Antibody variants against a DUF7674 domain-containing protein from Pontibacter

The target, a Pontibacter DUF7674 domain-containing protein, had this sequence: MLSEQESIEIMLKLFPEFKDKLEEHRDSWGDNKYEFGLEMAQFSSLAYDKIKSGTEEDIIKLADFAEQMLADGNEIVRWAVKYEYLENITNNDGERDFPIERFTKKLKPLSVEFCKELDKGWGTKTTGIY

The starting antibody Fv was: VH: QVQLQESGPGLVKPSETLSLTCTVSGFSNKLDSFHWVRQAPGKGLEWLGVIRLNGKSLYNTPFTSRLTISVDTSKNQFSLKLSSVTAADTAVYYCARMDLSQEFHWGQGTLVTVSS VL: EIVLTQSPDFQSVTPKEKVTITCRASQSIIILLHWYQQKPDQSPKLLIKHADQLESGIPSRFSGSGSGTDFTLTINSLEAEDAATYYCQQVYPYPFTFGQGTKLEIK

Modelled complex:
């Protein structure tokens, strides 16, 4: 199973520019401690930007990342990709000029299943997965 | 540093609606979530529900038919309405903000007594 | 729903002794558990985040451990100001839940 550190390495391999964002985030922590969930949330912010203005190849990488973490990640990696990645991204559904279906239409079965579970909890209907 | 302040009536009659407002010092991150927790006198903490700034909300199972949580970003407020109250709803009600690190930042709490 | 069961419900302890409080979850919550201290008429105060991360400004005599279903809060060399009620909280899935609380009194 993929560890937290291995998941970070995959993020950096997929998007080398994430290194700058990760270093900036770590430098701004003041009294806060390092947390893997916060790093996954920073990666979800990169995903948001790519969904708005990135290439289709970028979006495929982001969707496949979610499926790989759900399939192969350890317990904390699977928790983080659910609640600090997929939930964070889909929380923007319905926002003006946010083309979420570029991402959601590329999601694989485990990711789709989780987004449907989120919808049952929030009483929502994620665009592009039904 | 985020500050939260609960406000509302301290006394509510049975069968009526309990209504509380939490004023937040600011809504700076769209991924923060805003929670209500209560504590009956001498009892433990009970999580009631959550709302995000986009208006999406989720309630603890026993409260799904009676509870409404709402947010007004123009007033920096989120609120709780609990309908059809009984003496069992007497409690200190806390509002809280959960940040991205899953830290809870609590208000001071306000006692609401349900009594005729 | 994930049920958290704390033990003990109540404990009377001599100052400077070690105190151990446990929290057991009805299913795995990984490390996604917080510990709070609450004194009378006060809001809960976060002590430990994610099972073992001591919050800034909390004395080092407090520590947390555990993962999966079994978690422990430890207070080394108890001080009089540590008399309070302690709660665990899971933050894995909604609905979030709390343990029933452990009240500590100082002899």
């Amino acid at each position: 199973m993929l560890s937290e550190q291995e998941s970070i390495e995959i993020m950096l391999k997929l998007f080398p520019e994430f290194k700058d964002k990760l270093e900036e985030h770590r430098d701004s922590w003041g009294d806060n401690k390092y947390e893997f969930g916060l790093e996954m949330a920073q990666f979800s912010s990169l995903a948001y930007d790519k969904i708005k203005s990135g290439t289709e190849e970028d979006i495929i990488k982001l969707a496949d990342f979610a499926e790989q973490m759900l399939a192969d990640g350890n317990e904390i990696v699977r928790w983080a990709v659910k609640y600090e990645y997929l939930e964070n991204i889909t929380n923007n559904d319905g926002e003006r000029d946010f083309p979420i279906e570029r991402f959601t239409k590329k999601l694989k079965p485990l990711s789709v299943e989780f987004c449907k579970e989120l919808d049952k909890g929030w009483g929502t209907k994620t665009t592009g997965i039904y | 540093q985020v500050q939260l302040q609960e406000s509302g009536p301290g006394l509510v009659k049975p069968s009526e609606t309990l209504s509380l407002t939490c004023t937040v010092s600011g809504f700076s991150n769209k991924l923060d979530s805003f929670h209500w927790v209560r504590q009956a006198p001498g009892k433990g903490l009970e999580w009631l529900g959550v709302i995000r700034l986009n208006g999406k909300s989720l309630y603890n199972t026993p409260f799904t038919s009676r509870l409404t949580i709402s947010v007004d970003t123009s007033k920096n407020q989120f609120s709780l309405k609990l309908s059809s109250v009984t003496a069992a709803d007497t409690a200190v009600y806390y509002c809280a903000r959960m940040d991205l690190s899953q830290e809870f930042h609590w208000g001071q709490g306000t006692l609401v007594t349900v009594s005729s | 729903e994930i049920v958290l069961t704390q033990s003990p419900d109540f404990q009377s302890v001599t100052p400077k002794e070690k105190v151990t409080i446990t929290c057991r979850a009805s299913q795995s919550i990984i490390i996604l558990l917080h510990w709070y201290q609450q004194k009378p008429d006060q809001s809960p105060k976060l002590l430990i985040k994610h099972a073992d991360q001591l919050e800034s400004g909390i004395p080092s005599r407090f520590s947390g451990s555990g993962s999966g279903t079994d978690f422990t809060l430890t207070i080394n060399s108890l001080e009089a100001e540590d008399a309070a009620t302690y709660y665990c909280q899971q933050v894995y899935p909604y609905p979030f839940t709390f343990g029933q609380g452990t009240k500590l009194e100082i002899k």

The site combined helices with neighbouring loops. Antibody residues are marked HC for heavy chain or LC for light chain and numbered sequentially along each chain; unmarked residues are the target's. At the start, LC I30, LC L32 and LC Y92 gathered around W79, while HC V50, HC L58 and LC Y94 lay against W122. The heavy chain's first two binding loops, CDR-H1 and CDR-H2, met a polar stretch that included E87, N88, N91 and N92.

All structures and binding effects described here were computed, and none was measured in an experiment.

Step 1. Changing L to Q at HC position 31, S to Y at HC position 101 and Y to W at LC position 92 left predicted binding about the same. HC Q31 still rested on N88, HC Y101 reached W29 as well as L38, and LC W92 kept W79 while adding a hydrogen bond to Y83. A salt bridge between LC K49 and E35 disappeared. Gains and losses may have cancelled, and the starting design remained the current lead.

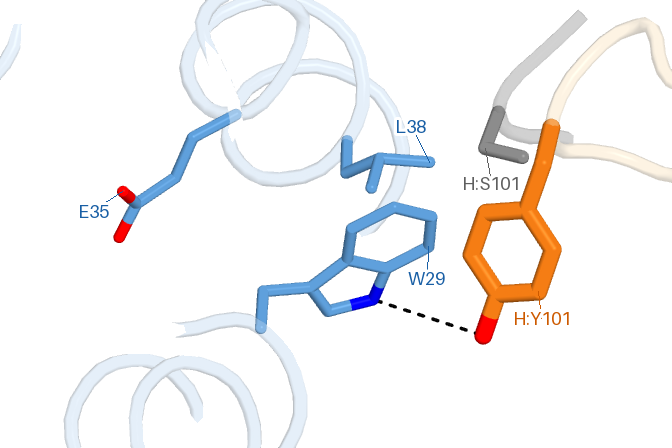
The change from S (gray) to Y (orange) at HC position 101, with target residues W29, E35 and L38 in blue. Each close-up shows one of several predicted models, with close polar atoms joined by dashes; the discussion ignores those that don't recur across predictions.

Step 2. With Y to F at LC position 92, the modelled interaction got weaker. Both rings lay against W79, so the local contacts did not explain the cost of removing the hydroxyl. LC K49 again lost its salt bridge, but that had happened in step 1 without a net penalty. The tyrosine stayed.

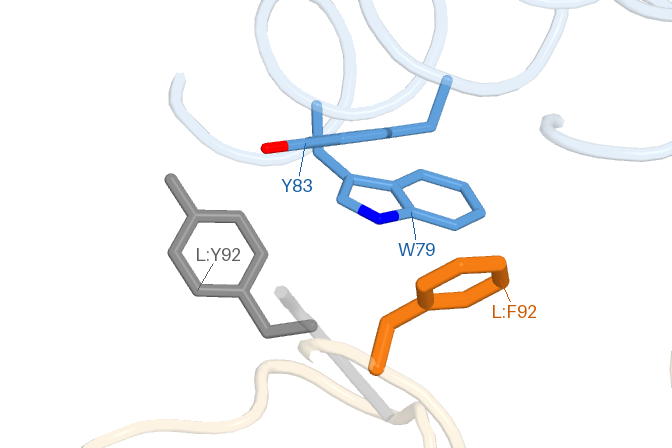
Y to F at LC position 92, beside target W79 and Y83.

Step 3. Together, F to Y at HC position 34, Q to R at HC position 102 and Y to R at LC position 94 gave a better predicted binder. HC R102 preserved the contact with W79 and added a salt bridge to E84; LC R94 likewise preserved W122 and paired with E87. Arginine can lay its long side chain along a ring while offering its charge to a nearby acid, which plausibly suited both spots. HC position 34 made no lasting target contact either way. No single change could take the credit, and all three passed into the current lead.

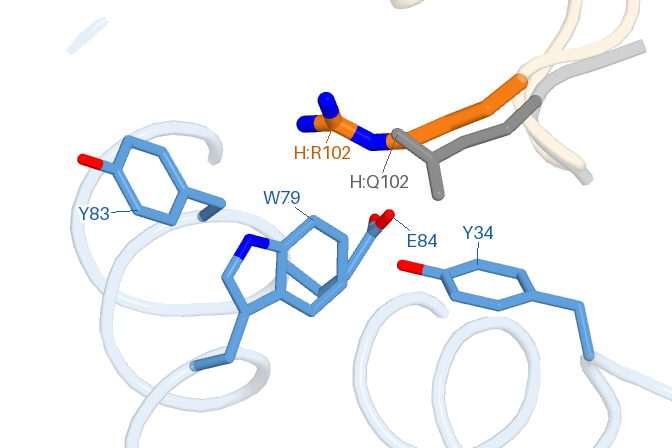
Q to R at HC position 102, with target Y34, W79, Y83 and E84.

Step 4. The combination of V to W at HC position 50, S to Y at HC position 101 and R to W at HC position 102 was predicted to diminish binding sharply. HC Y101 met W29 and L38, but HC W102 offered E84 a hydrogen bond in place of a salt bridge. HC W50 still touched W122, while HC R52, HC K56 and HC L58 lost contact with W122, T124 and G121, respectively. Crowding in CDR-H2 and the missing charge were both possible causes. Nothing was kept.

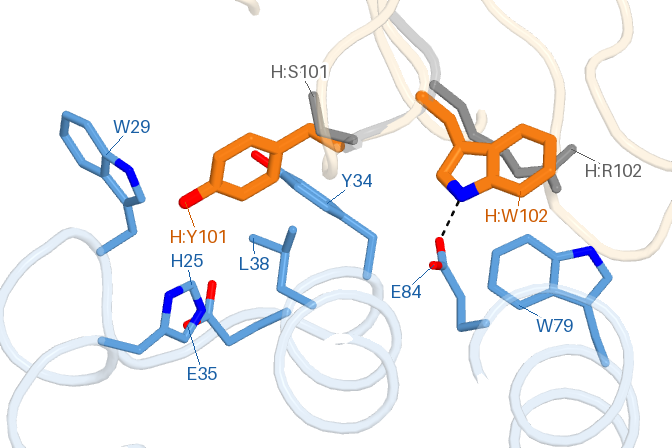
R to W at HC position 102 and S to Y at HC position 101, among target residues including W29, L38, W79 and E84.

Step 5. Changing K to T at HC position 30, I to Y at LC position 30 and L to V at LC position 32 produced a poorer predicted binder. HC T30 lacked the lysine's hydrogen bond to N92. LC Y30 held I76 but gave up E75 and W79, and the shorter LC V32 left W79 and only grazed Y34. The salt bridge from HC R52 to E87 also went. With losses at all three positions, the cause could not be narrowed down, and the current lead stood.

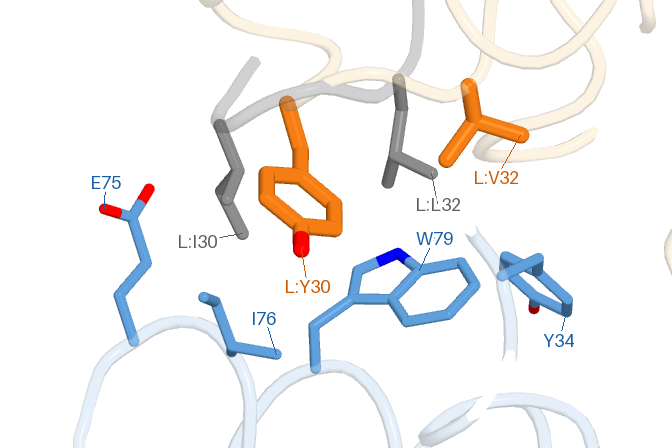
I to Y at LC position 30 and L to V at LC position 32, with target Y34, E75, I76 and W79.

Step 6. Y to P at LC position 92 made the modelled interaction much weaker. The tyrosine had rested on W79, whereas the proline variant could not be placed reliably. Proline removes the aromatic ring and restricts the backbone, so it may have distorted CDR-L3. It was set aside.

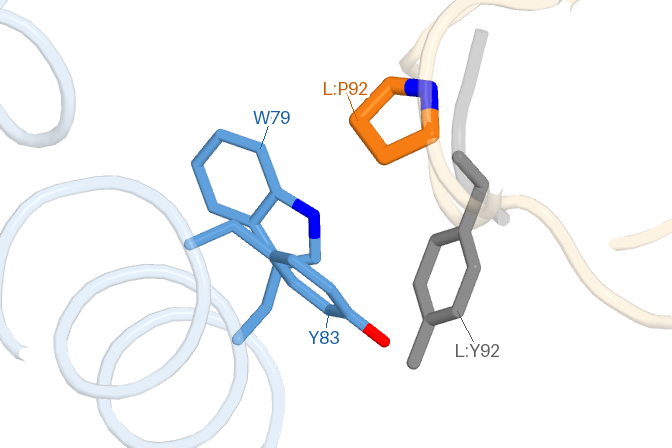
Y to P at LC position 92, shown with target W79 and Y83.

Step 7. Predicted binding diminished with S to M at HC position 57, L to A at HC position 100 and R to K at LC position 94. HC position 57 merely brushed W122 before and after, while HC A100 lost the leucine's contact with W29. LC K94 stayed against W122 but no longer paired with E87, suggesting that a positive charge alone could not replace arginine's reach and shape. These effects were not separated, and all three changes were dropped.

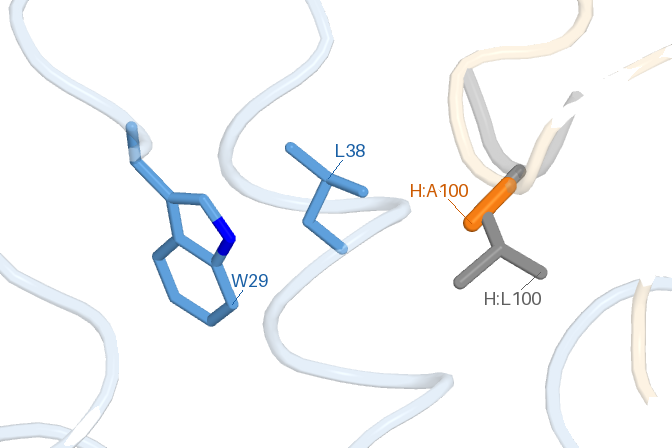
L to A at HC position 100, with target W29 and L38.

Step 8. A variant carrying L to I at HC position 31, D to T at LC position 52 and V to F at LC position 91 was a poorer predicted binder. Isoleucine branches closer to the backbone than leucine, and HC I31 scarcely reached N88. The neutral LC T52 lost both the packing and the salt bridge that aspartate had made with K33. Neither residue at LC position 91 steadily engaged the target, so any effect there was probably indirect. The current lead was unchanged.

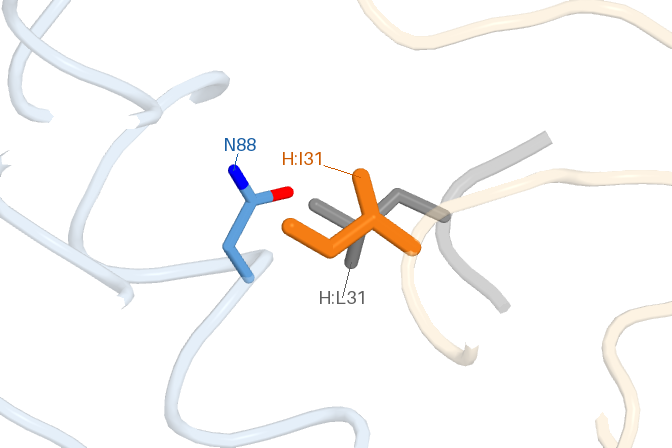
L to I at HC position 31, next to target N88.

Step 9. With I to Y at LC position 30, D to Q at LC position 52 and Q to K at LC position 53, the modelled interaction weakened. LC Y30 again retained only I76, and LC Q52 lost the salt bridge to K33. LC Q53 had hydrogen-bonded to the backbone of D31 and K33; the lysine turned instead to W29 and the backbone of S28. The antibody also shifted on the target, losing heavy-chain contacts with E87 and N88, so the cost may have been spread across the interface. None of this was carried forward.

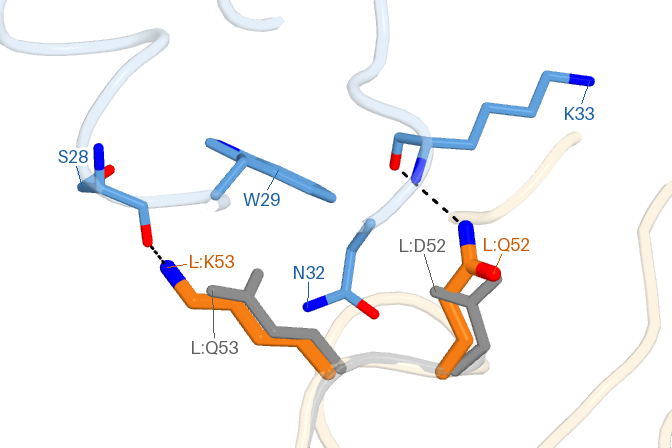
Q to K at LC position 53 and D to Q at LC position 52, with target S28, W29, N32 and K33 and the earlier binder overlaid on the new pose.

Step 10. On its own, L to T at LC position 32 was predicted to diminish binding. Leucine had spanned Y34 and W79, and the smaller, more polar threonine held neither. New hydrogen bonds from HC K56 and HC R102 apparently did not make up for the lost hydrophobic packing. Leucine was retained.

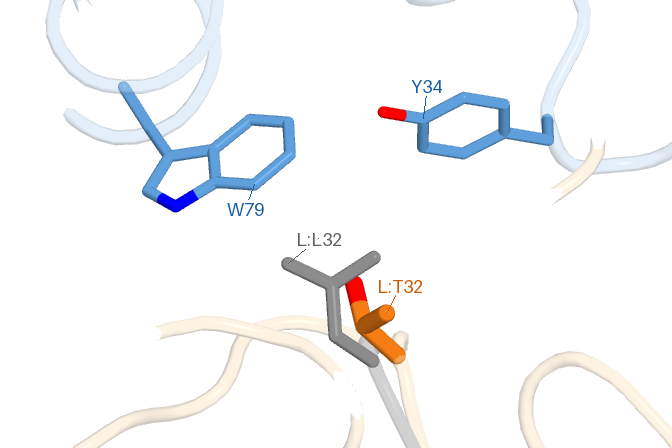
L to T at LC position 32, beside target Y34 and W79.

Step 11. I to N at LC position 30 gave a much poorer predicted binder. Isoleucine had fitted against E75, I76 and W79, while asparagine found no stable partner. The antibody moved, and HC L31 parted from N88 as HC R52 lost its salt bridge to E87. Alongside the two variants with tyrosine here, this suggested that a compact hydrophobic side chain helped seat the whole Fv. The change was discarded.

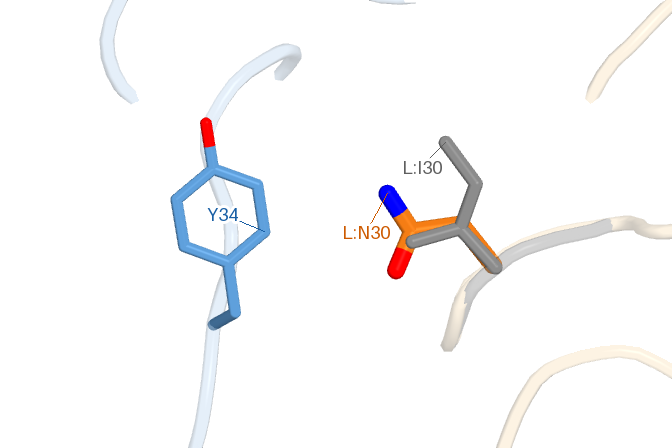
I to N at LC position 30, with target Y34 and the earlier binder overlaid on the new pose.

Step 12. The modelled interaction became far weaker with L to G at LC position 32. Packing against Y34 and W79 vanished, as did a hydrogen bond from LC S28 to E75. Glycine cost more than threonine had, perhaps because it left a larger gap and loosened CDR-L1. The current lead again kept its leucine.

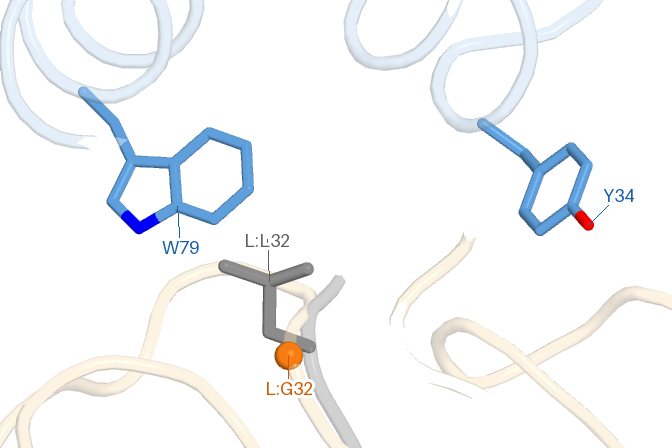
L to G at LC position 32, beside target Y34 and W79.

Step 13. S to Y at HC position 101, now made alone, was predicted to boost binding. Serine had only skimmed N32, Y34 and L38, whereas tyrosine settled against N32 and L38, probably filling unused space. HC R52 also gained a hydrogen bond to N91, although HC L100 left W29. In steps 1 and 4, the different accompanying residues may have masked this benefit. The change joined the current lead.

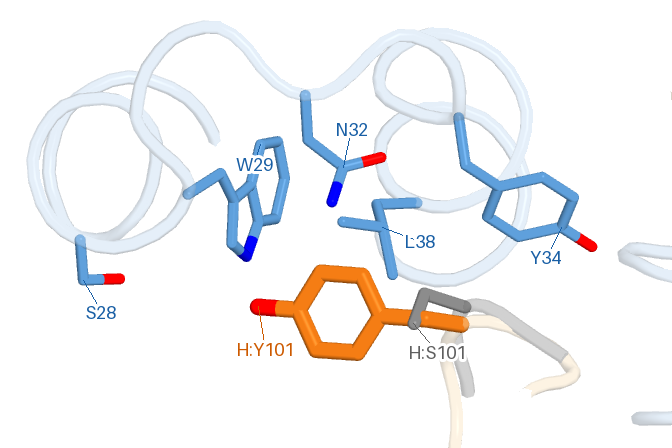
S to Y at HC position 101, with target S28, W29, N32, Y34 and L38.

Step 14. L to F at HC position 31 greatly diminished predicted binding. Leucine had sat against N88, but the ring made only glancing contact with A41, S44, S45 and N88. Hydrogen bonds from HC K30 to N92 and from HC R52 to N91 were lost too, suggesting that the rigid ring fitted poorly and disturbed its polar neighbours. It was not kept.

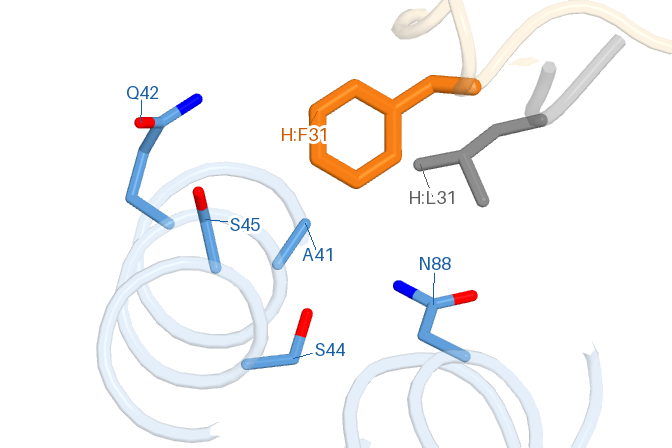
L to F at HC position 31, with target A41, Q42, S44, S45 and N88.

Step 15. Changing S to N at LC position 28 yielded a far poorer predicted binder. Both side chains hydrogen-bonded to E75, and the contacts offered no explanation for so large an effect. Serine remained in place.

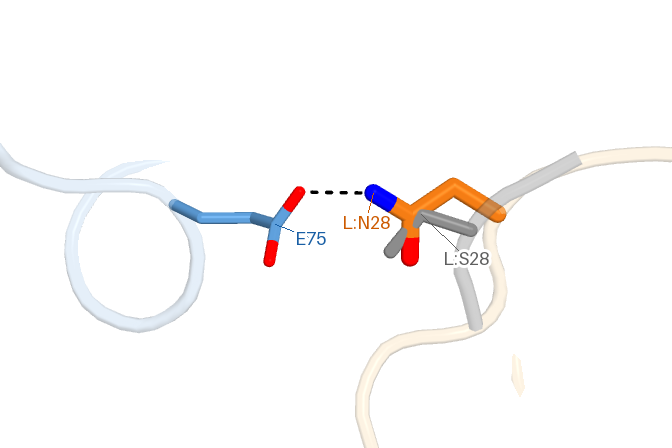
S to N at LC position 28, next to target E75.

Step 16. With I to Y at LC position 31, the modelled interaction got stronger. In the current lead, isoleucine had leaned on K33 alone. Tyrosine covered K33, Y34 and I76 and hydrogen-bonded to the backbone of K33, while HC E103 gained a hydrogen bond to N32. A ring with a polar tip seemed well suited to this meeting of target loop and helix, and the variant became the current lead.

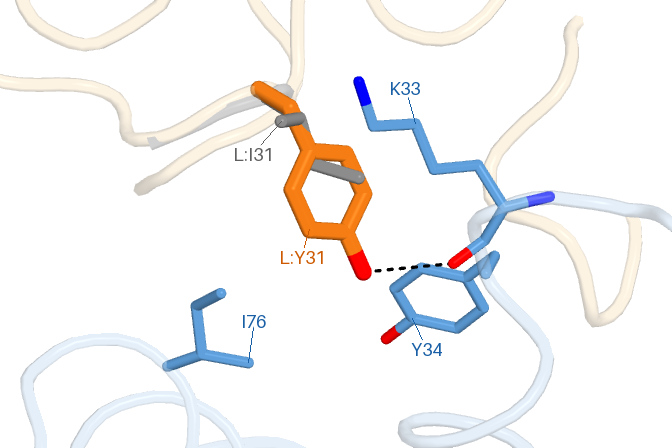
I to Y at LC position 31, with target K33, Y34 and I76.

Step 17. Combining L to Q at HC position 100, R to Q at HC position 102 and Y to I at LC position 31 was predicted to diminish binding severely. HC Q100 made firmer contact with L38 than leucine had, but HC Q102 lost Y34 while keeping W79, and LC I31 held none of the tyrosine's contacts. Undoing step 16 probably explained part of the decline; the heavy-chain contribution was not isolated. The changes were dropped.

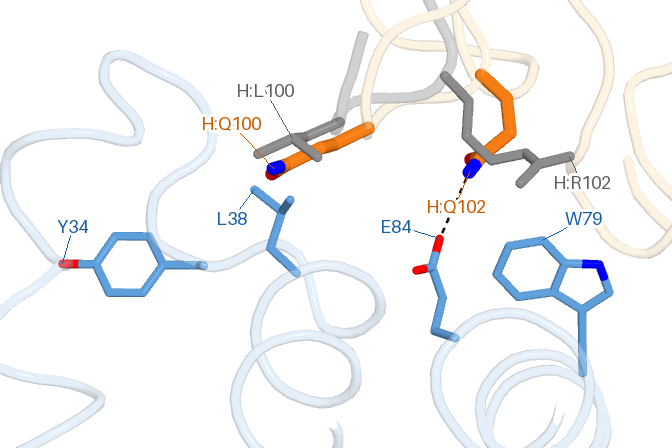
R to Q at HC position 102 and L to Q at HC position 100, with target Y34, L38, W79 and E84.

The best design overall came from step 16 and differed from the start by HC Y34, HC Y101, HC R102, LC Y31 and LC R94. It was a far better predicted binder than the starting antibody, with a confidently modelled interface. Its sequence was: VH: QVQLQESGPGLVKPSETLSLTCTVSGFSNKLDSYHWVRQAPGKGLEWLGVIRLNGKSLYNTPFTSRLTISVDTSKNQFSLKLSSVTAADTAVYYCARMDLYREFHWGQGTLVTVSS VL: EIVLTQSPDFQSVTPKEKVTITCRASQSIIYLLHWYQQKPDQSPKLLIKHADQLESGIPSRFSGSGSGTDFTLTINSLEAEDAATYYCQQVYPRPFTFGQGTKLEIK

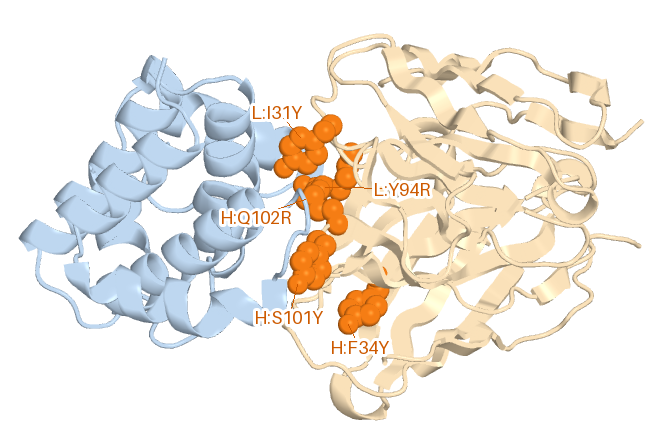
The final complex, with the target in pale blue, the antibody in pale orange and the side chains that differ from the start as orange spheres.

What, then, did this target want? Around W79, the predictions favored close hydrophobic packing from LC I30 and LC L32, together with tyrosine at LC position 92. Along the target loop from N32 to Y34, they favored tyrosines at LC position 31 and HC position 101, each supported by a single change. They also preferred leucine at HC position 31, against N88, and serine at LC position 28, beside E75.

The evidence for charged residues came from grouped changes and was less direct. It favored LC R94 against W122 and E87, LC D52 opposite K33, and HC R102 against Y34 and W79, although that arginine's salt bridge to E84 did not persist in the final model. CDR-H2 completed the interface, with HC V50 and HC L58 on W122, HC R52 paired with E87 and HC N54 bonded to N91.

The predictions argued against small or polar replacements at LC positions 30 and 32, phenylalanine or proline at LC position 92, asparagine at LC position 28 and phenylalanine at HC position 31. Tryptophans at HC positions 50 and 102 were also suspect, though tried only together. Larger side chains were favored where they added contacts and left the surrounding interface largely intact.